# Tuning a minibinder against a DUF2442 protein

Our target was a bacterial DUF2442 domain-containing protein.

Target sequence: MLKVKKVQPNRNLTLNVELSDGRVGAFDMKPFVNKGVFVVLHDYDNFKKVRPFLSGVVWDNGADLSADTISCGLLSPNFKHSQDRVTKF

Starting minibinder: DDDDDDEEALELILSLFRAVLIIFDSESIKIAFKIIKKIFKEKNLLRNPKGRELFKIIKKQYKFYISLQ

Predicted complex (target, then binder):
């Protein structure tokens, strides 16, 4: 099961994330912060209160995102241990 | 293994509640919350700290969406 291992909030309403399959990248929250429980996350004091929970992430107000949602929108992902990948063409 | 089984159940419960919230119908949300409470009791999920945290999260989402009605 794909899981979010690490999450770091940024002031530009993005999340830096590391996934359990080794991918690292940024996820843009701007499309989400106009909807439902996510609306309060426009305020960075609320947005910064994010942590991994189960497979995804959760904020203190109860908003949550799945690892699958995050992985589908991950910007320019790289692998954390790129040297562990086999050198191939 | 009991903790791994709980986590799978908790993951499924959260996924189903998200699906119900997409429908955004107050009756369906109320029914789903009642069913979730029953599942937590039957599987004794509040013994697990992740279960207690998930229940708080779902309750917050429930209260938010019901207040919009």
């Amino acid at each position: 099961m794909l899981k979010v291992k690490k999450v770091q909030p940024n002031r530009n309403l993005t999340l830096n994330v590391e996934l359990s399959d080794g991918r690292v990248g940024a996820f843009d929250m701007k499309p989400f912060v106009n909807k439902g429980v996510f609306v309060v996350l426009h305020d960075y004091d609320n947005f910064k209160k994010v942590r991994p929970f189960l497979s995804g992430v959760v904020w203190d107000n109860g908003a949550d995102l799945s690892a699958d949602t995050i992985s589908c929108g991950l910007l320019s992902p790289n692998f954390k241990h790129s040297q562990d990948r086999v050198t191939k063409f | 293994d009991d903790d791994d089984d709980d986590e799978e159940a908790l993951e499924l419960i959260l996924s189903l509640f998200r699906a119900v919230l997409i429908i955004f119908d107050s009756e369906s949300i109320k029914i789903a919350f009642k069913i979730i409470k029953k599942i937590f009791k039957e599987k004794n999920l509040l013994r697990n700290p992740k279960g207690r945290e998930l229940f708080k999260i779902i309750k917050k989402q429930y209260k938010f969406y019901i207040s919009l009605q």

Every structure and outcome you will meet here was predicted by computer, and none was measured at the bench.

## Step 1: Positions 11 and 61

We began with two binder mutations, E to D at position 11 and Q to M at position 61. E11 had touched target M1 and S55, hydrogen-bonding to the latter, while Q61 had hydrogen-bonded to target D64 and the G62 backbone.

Predicted binding was reduced, so the starting design remained the parent, our best so far. D11 still bonded to S55 but lost its packing, and M61 merely rested against G62. Either the shorter acid or the missing amide could have been responsible.

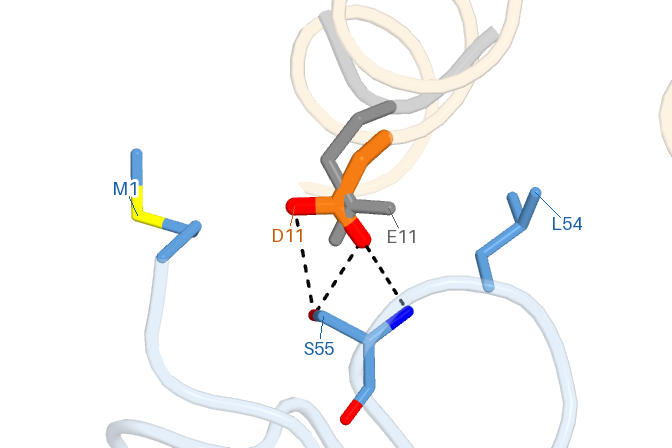
E to D at position 11, with the old side chain gray, the new one orange, and target M1, L54 and S55 blue. In every panel, a dashed line is a polar contact in that particular model; the text goes by what most predictions agree on, which may be fewer bonds.

## Step 2: Positions 7 and 60

Next came E to S at position 7 and K to R at position 60. E7 had formed a salt bridge with target K3 and touched target L54. K60 had lain against target N61 and G62, hydrogen-bonding to the D60 backbone.

This variant was predicted to bind worse. S7 made no lasting contact, and R60 kept D60 and N61 but left G62. Losing the charge pair with K3 was one plausible cost.

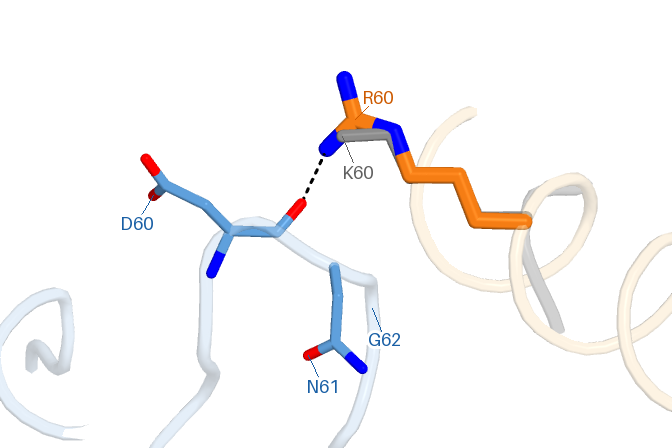
K to R at position 60, beside target D60, N61 and G62.

## Step 3: Positions 7 and 57

Here we had E to T at position 7 and I to R at position 57. E7 had paired with target K3, and I57 had nestled against target F53, V58 and G62.

Predicted binding fell sharply, and the binder could not be placed reliably. That left no contacts to read, though a long, charged side chain probably suited that nonpolar patch poorly.

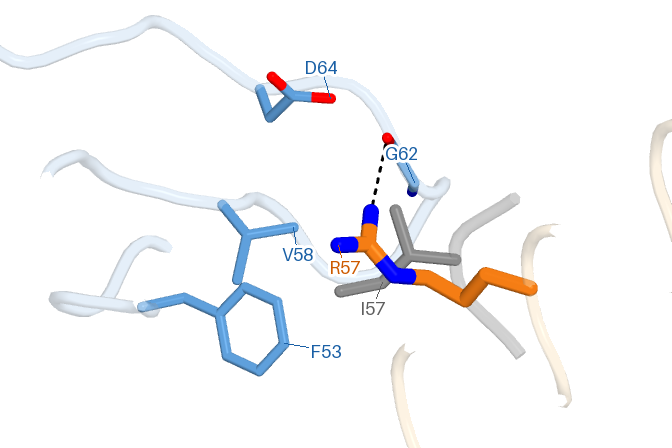
I to R at position 57, with target F53, V58, G62 and D64.

## Step 4: Positions 7 and 60

This step combined E to D at position 7 with K to S at position 60. The glutamate had reached target K3 and L54, the lysine target D60 through G62.

The pair was expected to hurt. D7 kept its charge yet held no steady contact, suggesting that reach mattered. S60 hydrogen-bonded to the target's N61 backbone but offered none of the lysine's packing.

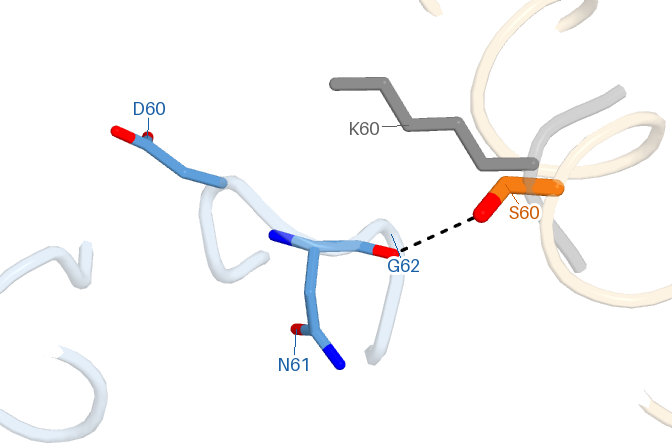
K to S at position 60, near target D60, N61 and G62.

## Step 5: Positions 60 and 61

Then two neighbors changed, K to L at position 60 and Q to K at position 61. K60 had lain along target D60 through G62, and Q61 had hydrogen-bonded to target G62 and D64.

Predicted binding improved, and this design became the parent. L60 gave up the D60 bond but still covered N61 and G62. K61 kept the G62 backbone bond, packed there too, and formed a salt bridge with D64. That charge pair may have outweighed the losses, which included binder R18's contact with target S66, but neither mutation was tested alone.

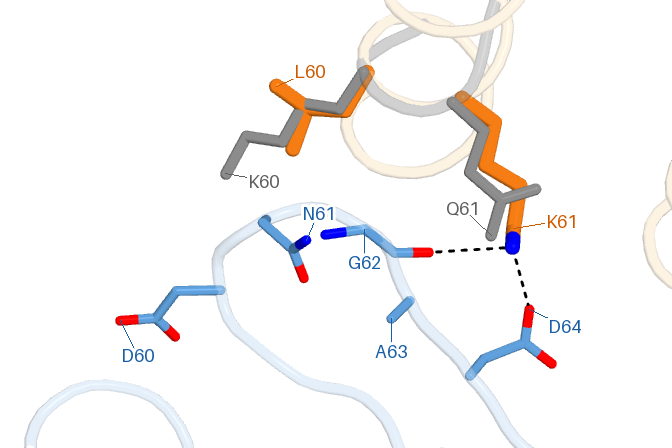
Q to K at position 61 and K to L at position 60, along target D60 through D64.

## Step 6: Positions 5 and 16

In the binder's first helix came D to E at position 5 and L to F at position 16. Neither old residue had consistently touched the target.

The result was predicted to bind better, so both mutations joined the parent. The new side chains also made no steady contact, although binder R18 regained target S66. The contacts did not clearly explain this gain.

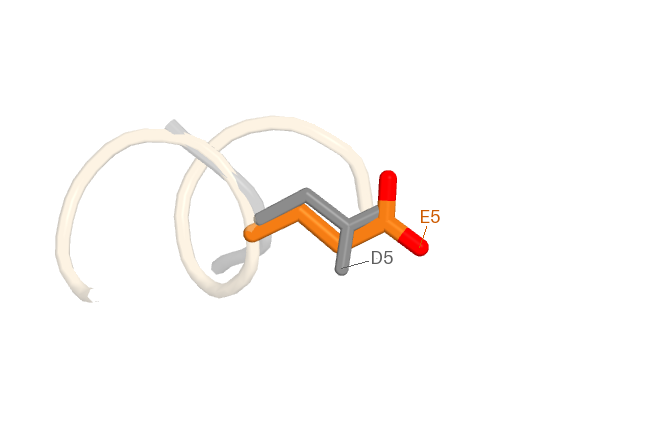
D to E at position 5, with no target residue near enough to draw.

## Step 7: Positions 14 and 64

We moved on to L to K at position 14 and F to S at position 64. Binder L14 had leaned on target D64, and binder F64 on target G36 and V37.

Together they were expected to hurt badly, and no trustworthy arrangement of the complex emerged. Stripping an aromatic ring from that target loop may have contributed, as may the added charge.

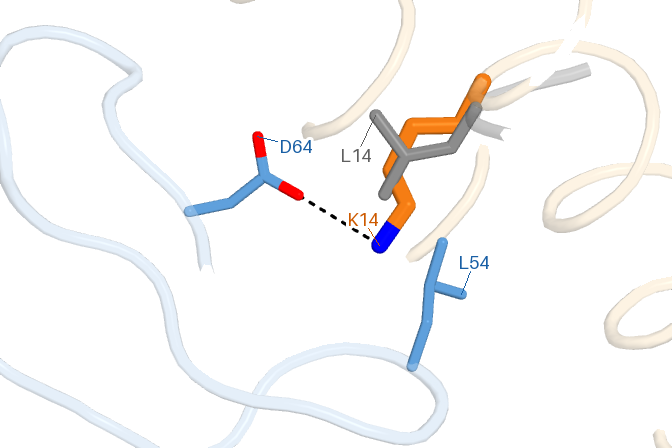
L to K at position 14, beside target L54 and D64.

## Step 8: Positions 25 and 48

Two loop mutations followed, D to N at position 25 and N to S at position 48. Neither site had any regular partner on the target.

Predicted binding was essentially unchanged, and the parent stayed. The replacements found no partners either, consistent with mild polar swaps outside the interface.

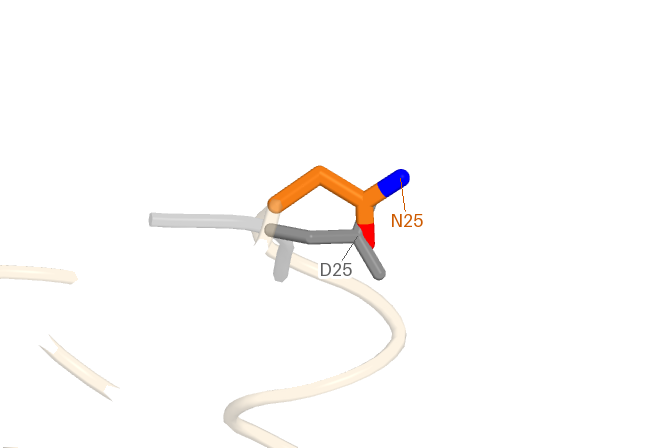
D to N at position 25, with no target residue within drawing range.

## Step 9: Positions 11 and 60

Next were E to S at position 11 and L to P at position 60. In this parent, E11 touched target M1, L54 and S55, and L60 covered target N61 and G62.

Predicted binding was greatly reduced. S11 retained M1 and the hydrogen bonding to S55, and binder L12 picked up M1. But P60 disengaged, binder I57 lost target V58 and G62, and binder K61 stopped packing against G62. Proline, lacking a backbone amide hydrogen, probably distorted the third helix.

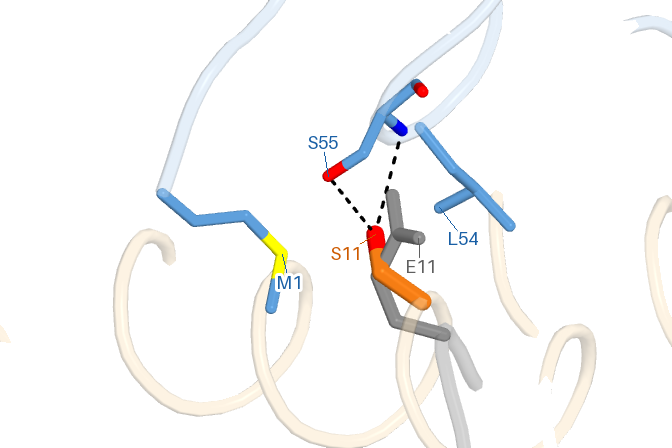
E to S at position 11, with target M1, L54 and S55.

## Step 10: Positions 53 and 57

This step brought E to W at position 53 and I to Y at position 57. E53 had formed a salt bridge with target R51 and touched F53, while I57 had met target F53, V58 and G62.

The variant was predicted to bind far worse, with no dependable placement. Two large rings may have crowded the target's strands, and tryptophan could not replace the charge facing R51.

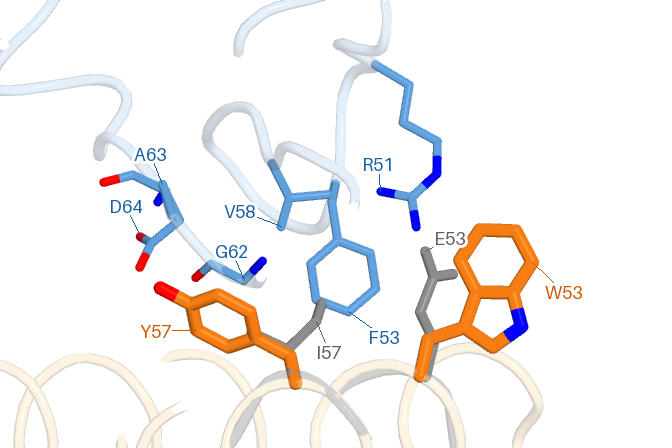
I to Y at position 57 and E to W at position 53, laid onto the parent's pose near target R51, F53, V58 and G62.

## Step 11: Positions 11 and 53

Then came E to T at position 11 and E to I at position 53. The first glutamate had engaged target M1, L54 and S55, the second target R51 and F53.

Predicted binding dropped steeply. T11 held only M1, and I53 only F53, which binder K50 now also pressed against. Packing apparently could not make up for the lost S55 hydrogen bonding and R51 salt bridge.

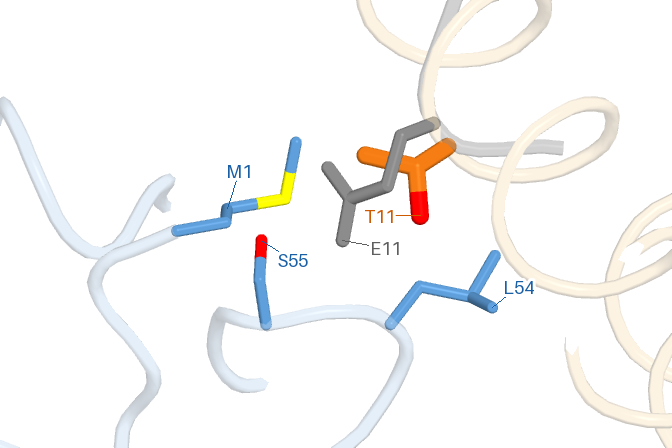
E to T at position 11, near target M1, L54 and S55.

## Step 12: Positions 7 and 64

Here the mutations were E to K at position 7 and F to M at position 64. E7 had paired with target K3, and F64 had covered target G36 and V37.

Much weaker binding was predicted. K7 put a positive charge close to K3, likely turning attraction into repulsion. M64 kept V37 but traded G36 for target N61 and G62, and binder R18 lost target S66.

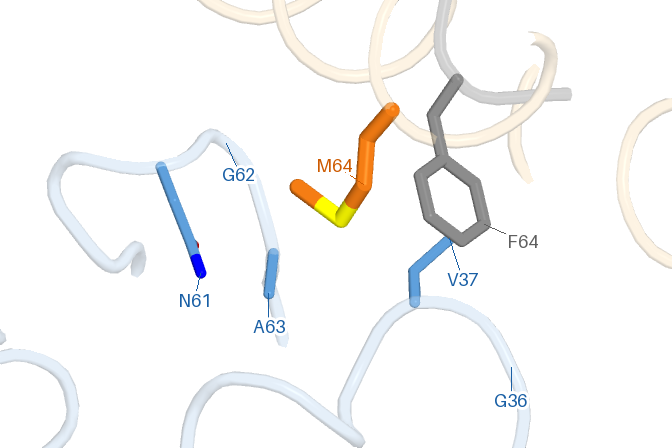
F to M at position 64, among target G36, V37, N61, G62 and A63.

## Step 13: Positions 10 and 50

We turned to L to D at position 10 and K to R at position 50. L10 had rested on target L54, whereas K50 had only grazed target F53.

This design was predicted to bind worse. D10 still met target L54, and R50 lay against both target residues. Binder L14 replaced E11 on that leucine, and R18 left target S66. Putting a carboxylate against a hydrophobic side chain may have cost more than the arginine offered.

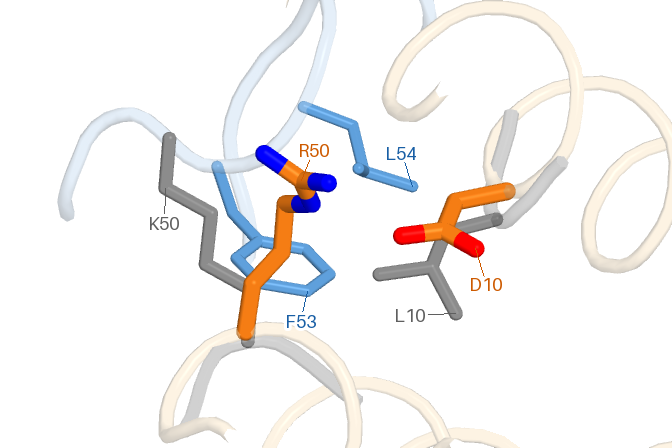
K to R at position 50 and L to D at position 10, beside target F53 and L54.

## Step 14: Positions 14 and 18

The next pair was L to Q at position 14 and R to K at position 18. L14 had touched target D64, while R18 had formed a salt bridge with it and reached target S66.

Predicted binding was reduced. Q14 hydrogen-bonded to D64 and, like binder K50, touched target L54. K18 kept the salt bridge but not S66. At target G62, binder L60 lost its packing and K61 its hydrogen bond, so perhaps the third helix sat less snugly.

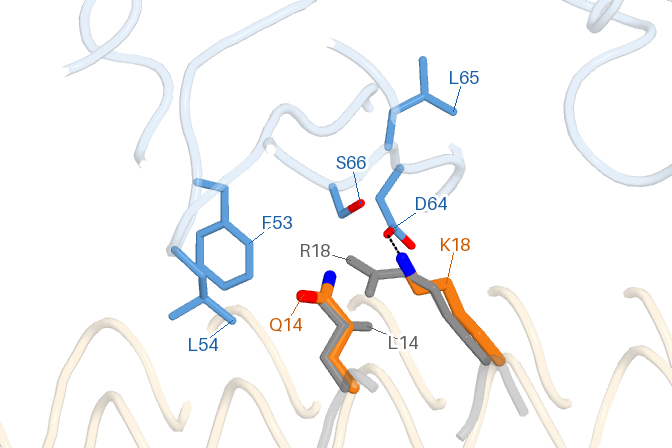
R to K at position 18 and L to Q at position 14, with target L54, D64 and S66.

## Step 15: Positions 53 and 61

This time we had E to A at position 53 and K to Y at position 61. E53 had engaged target R51 and F53, and K61 target G62 and D64.

The combination was expected to hurt severely, and the binder's position became uncertain. Each mutation removed a charge used in a salt bridge, a likely explanation, though their shares could not be separated.

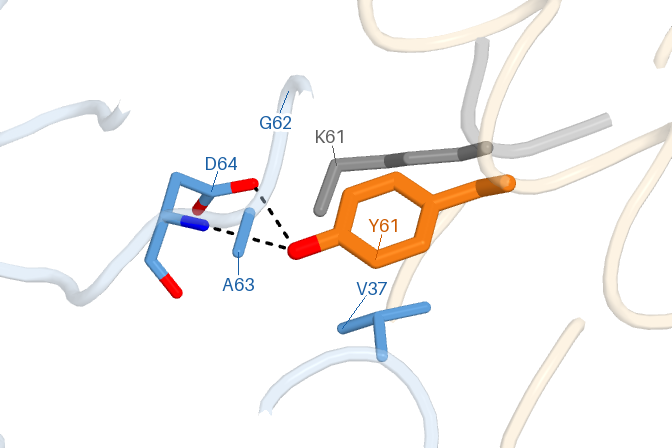
K to Y at position 61, near target V37, G62, A63 and D64.

## Step 16: Positions 28 and 57

Then came S to I at position 28 and I to V at position 57. S28, in the second helix, had no steady target partner, while I57 had touched target F53, V58 and G62.

Predicted binding stayed about level, and the parent was kept. I28 remained out of contact. V57 held V58 and G62 without F53, and binder L14 gained target L54. A slightly smaller aliphatic side chain seemed tolerable at 57.

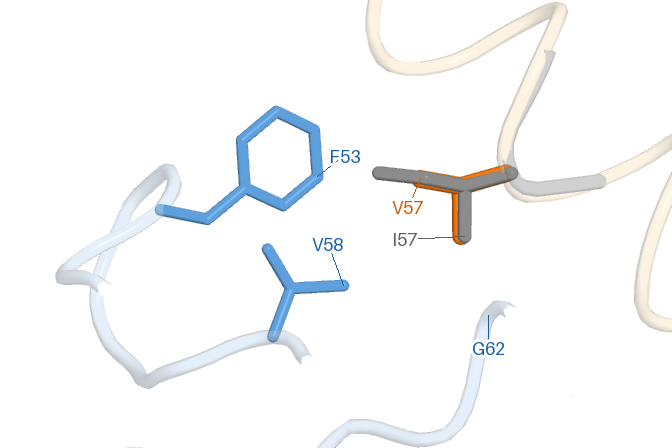
I to V at position 57, with target F53, V58 and G62.

## Step 17: Positions 7 and 54

This step paired E to F at position 7 with L to I at position 54. E7 had bridged to target K3, and the binder's L54 had sat against the target's F53 and L54.

The design was predicted to bind much worse and had no reliable docking position. The lost charge may have mattered, as may isoleucine's branching close to the helix backbone.

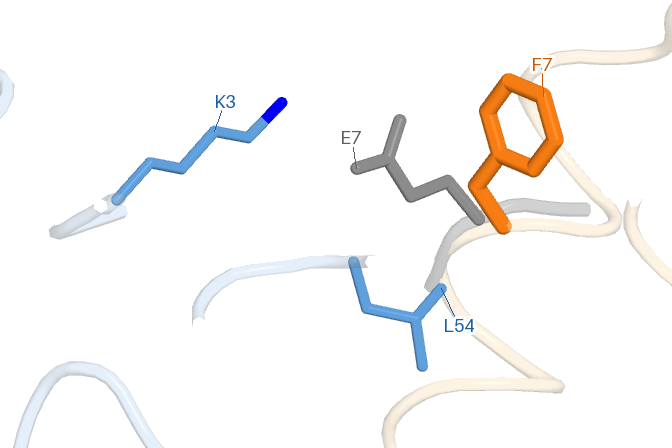
E to F at position 7, beside target K3 and L54.

## Step 18: Positions 14 and 61

Next, L to K at position 14 returned, now with K to R at position 61. L14 had touched target D64, and K61 had bonded to both D64 and the target's G62 backbone.

These mutations were expected to hurt. Both new residues formed salt bridges with D64, K14 touched target L54, and R61 touched target V37 and G62. Binder K50 also reached target L54. But the G62 hydrogen bond vanished and binder R18 lost target S66, suggesting that extra charge around D64 was no substitute for fit.

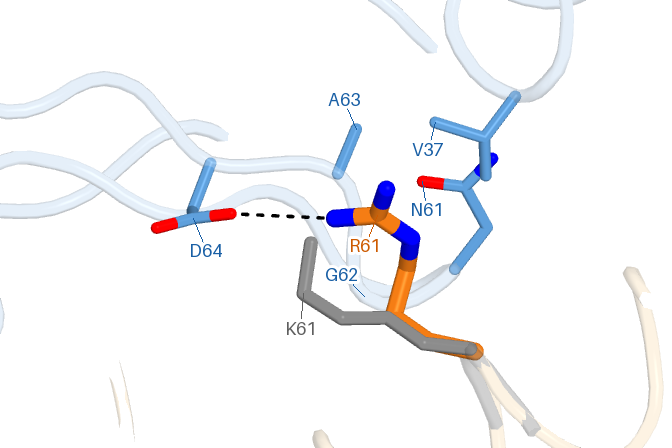
K to R at position 61, among target V37, G62 and D64.

## Step 19: Positions 18 and 57

Here R to P at position 18 accompanied I to V at position 57. R18 had engaged target D64 and S66, and I57 target F53, V58 and G62.

Predicted binding was sharply reduced. P18 lost touch with the target, V57 again kept V58 and G62, and binder K61 lost its G62 hydrogen bond. Binder A19 and V20 found new contacts around target K35, V37 and F38. Since valine had been tolerated in step 16, proline was the likelier cause, removing a salt bridge and perhaps bending the helix.

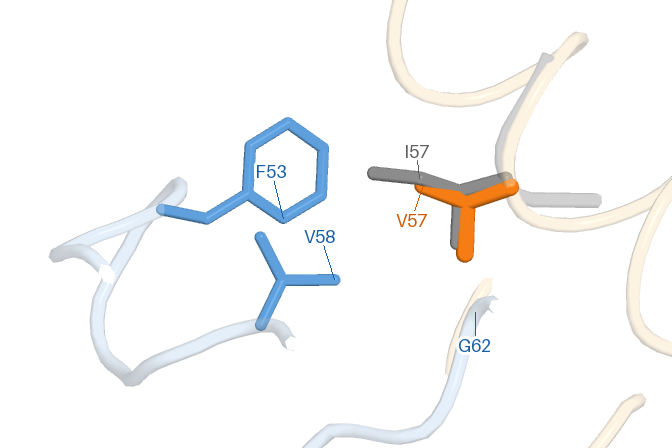
I to V at position 57, near target F53, V58 and G62.

## What this target wanted

The best design was the parent from step 6. It carried D to E at position 5, L to F at position 16, K to L at position 60 and Q to K at position 61.

Final sequence: DDDDEDEEALELILSFFRAVLIIFDSESIKIAFKIIKKIFKEKNLLRNPKGRELFKIIKLKYKFYISLQ

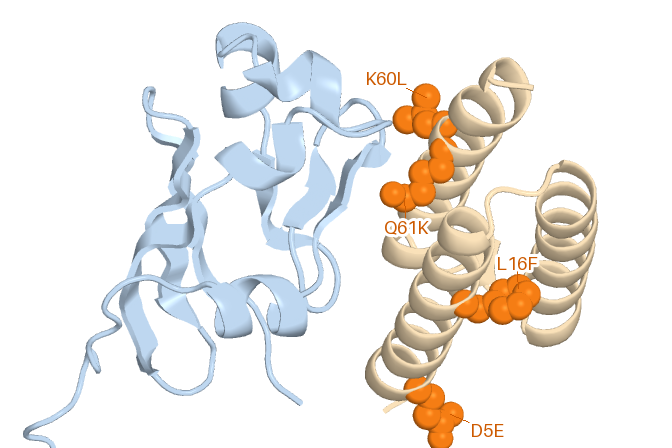
The final complex, with the target pale blue, the binder pale orange, and side chains that differ from the start as orange spheres.

The predictions favored a binder whose first and third helices combined nonpolar packing with well-placed charges. Leucines at 10 and 54 and isoleucine at 57, where valine was tolerated, covered the target's F53, L54 and V58. Leucine at 60 lay on target N61 and G62, and phenylalanine at 64 on target G36 and V37.

Around them, the predictions preferred glutamates at 7, 11 and 53, reaching target K3, S55 and R51 respectively. Arginine at 18 and lysine at 61 paired with target D64, with leucine at 14 alongside.

Because mutations came in pairs, single-residue lessons remained inferences. Still, predicted binding suffered in designs that shortened, neutralized or reversed those glutamates, put bulk or charge at 57, swapped nonpolar contacts for polar ones, or placed proline in an interface helix.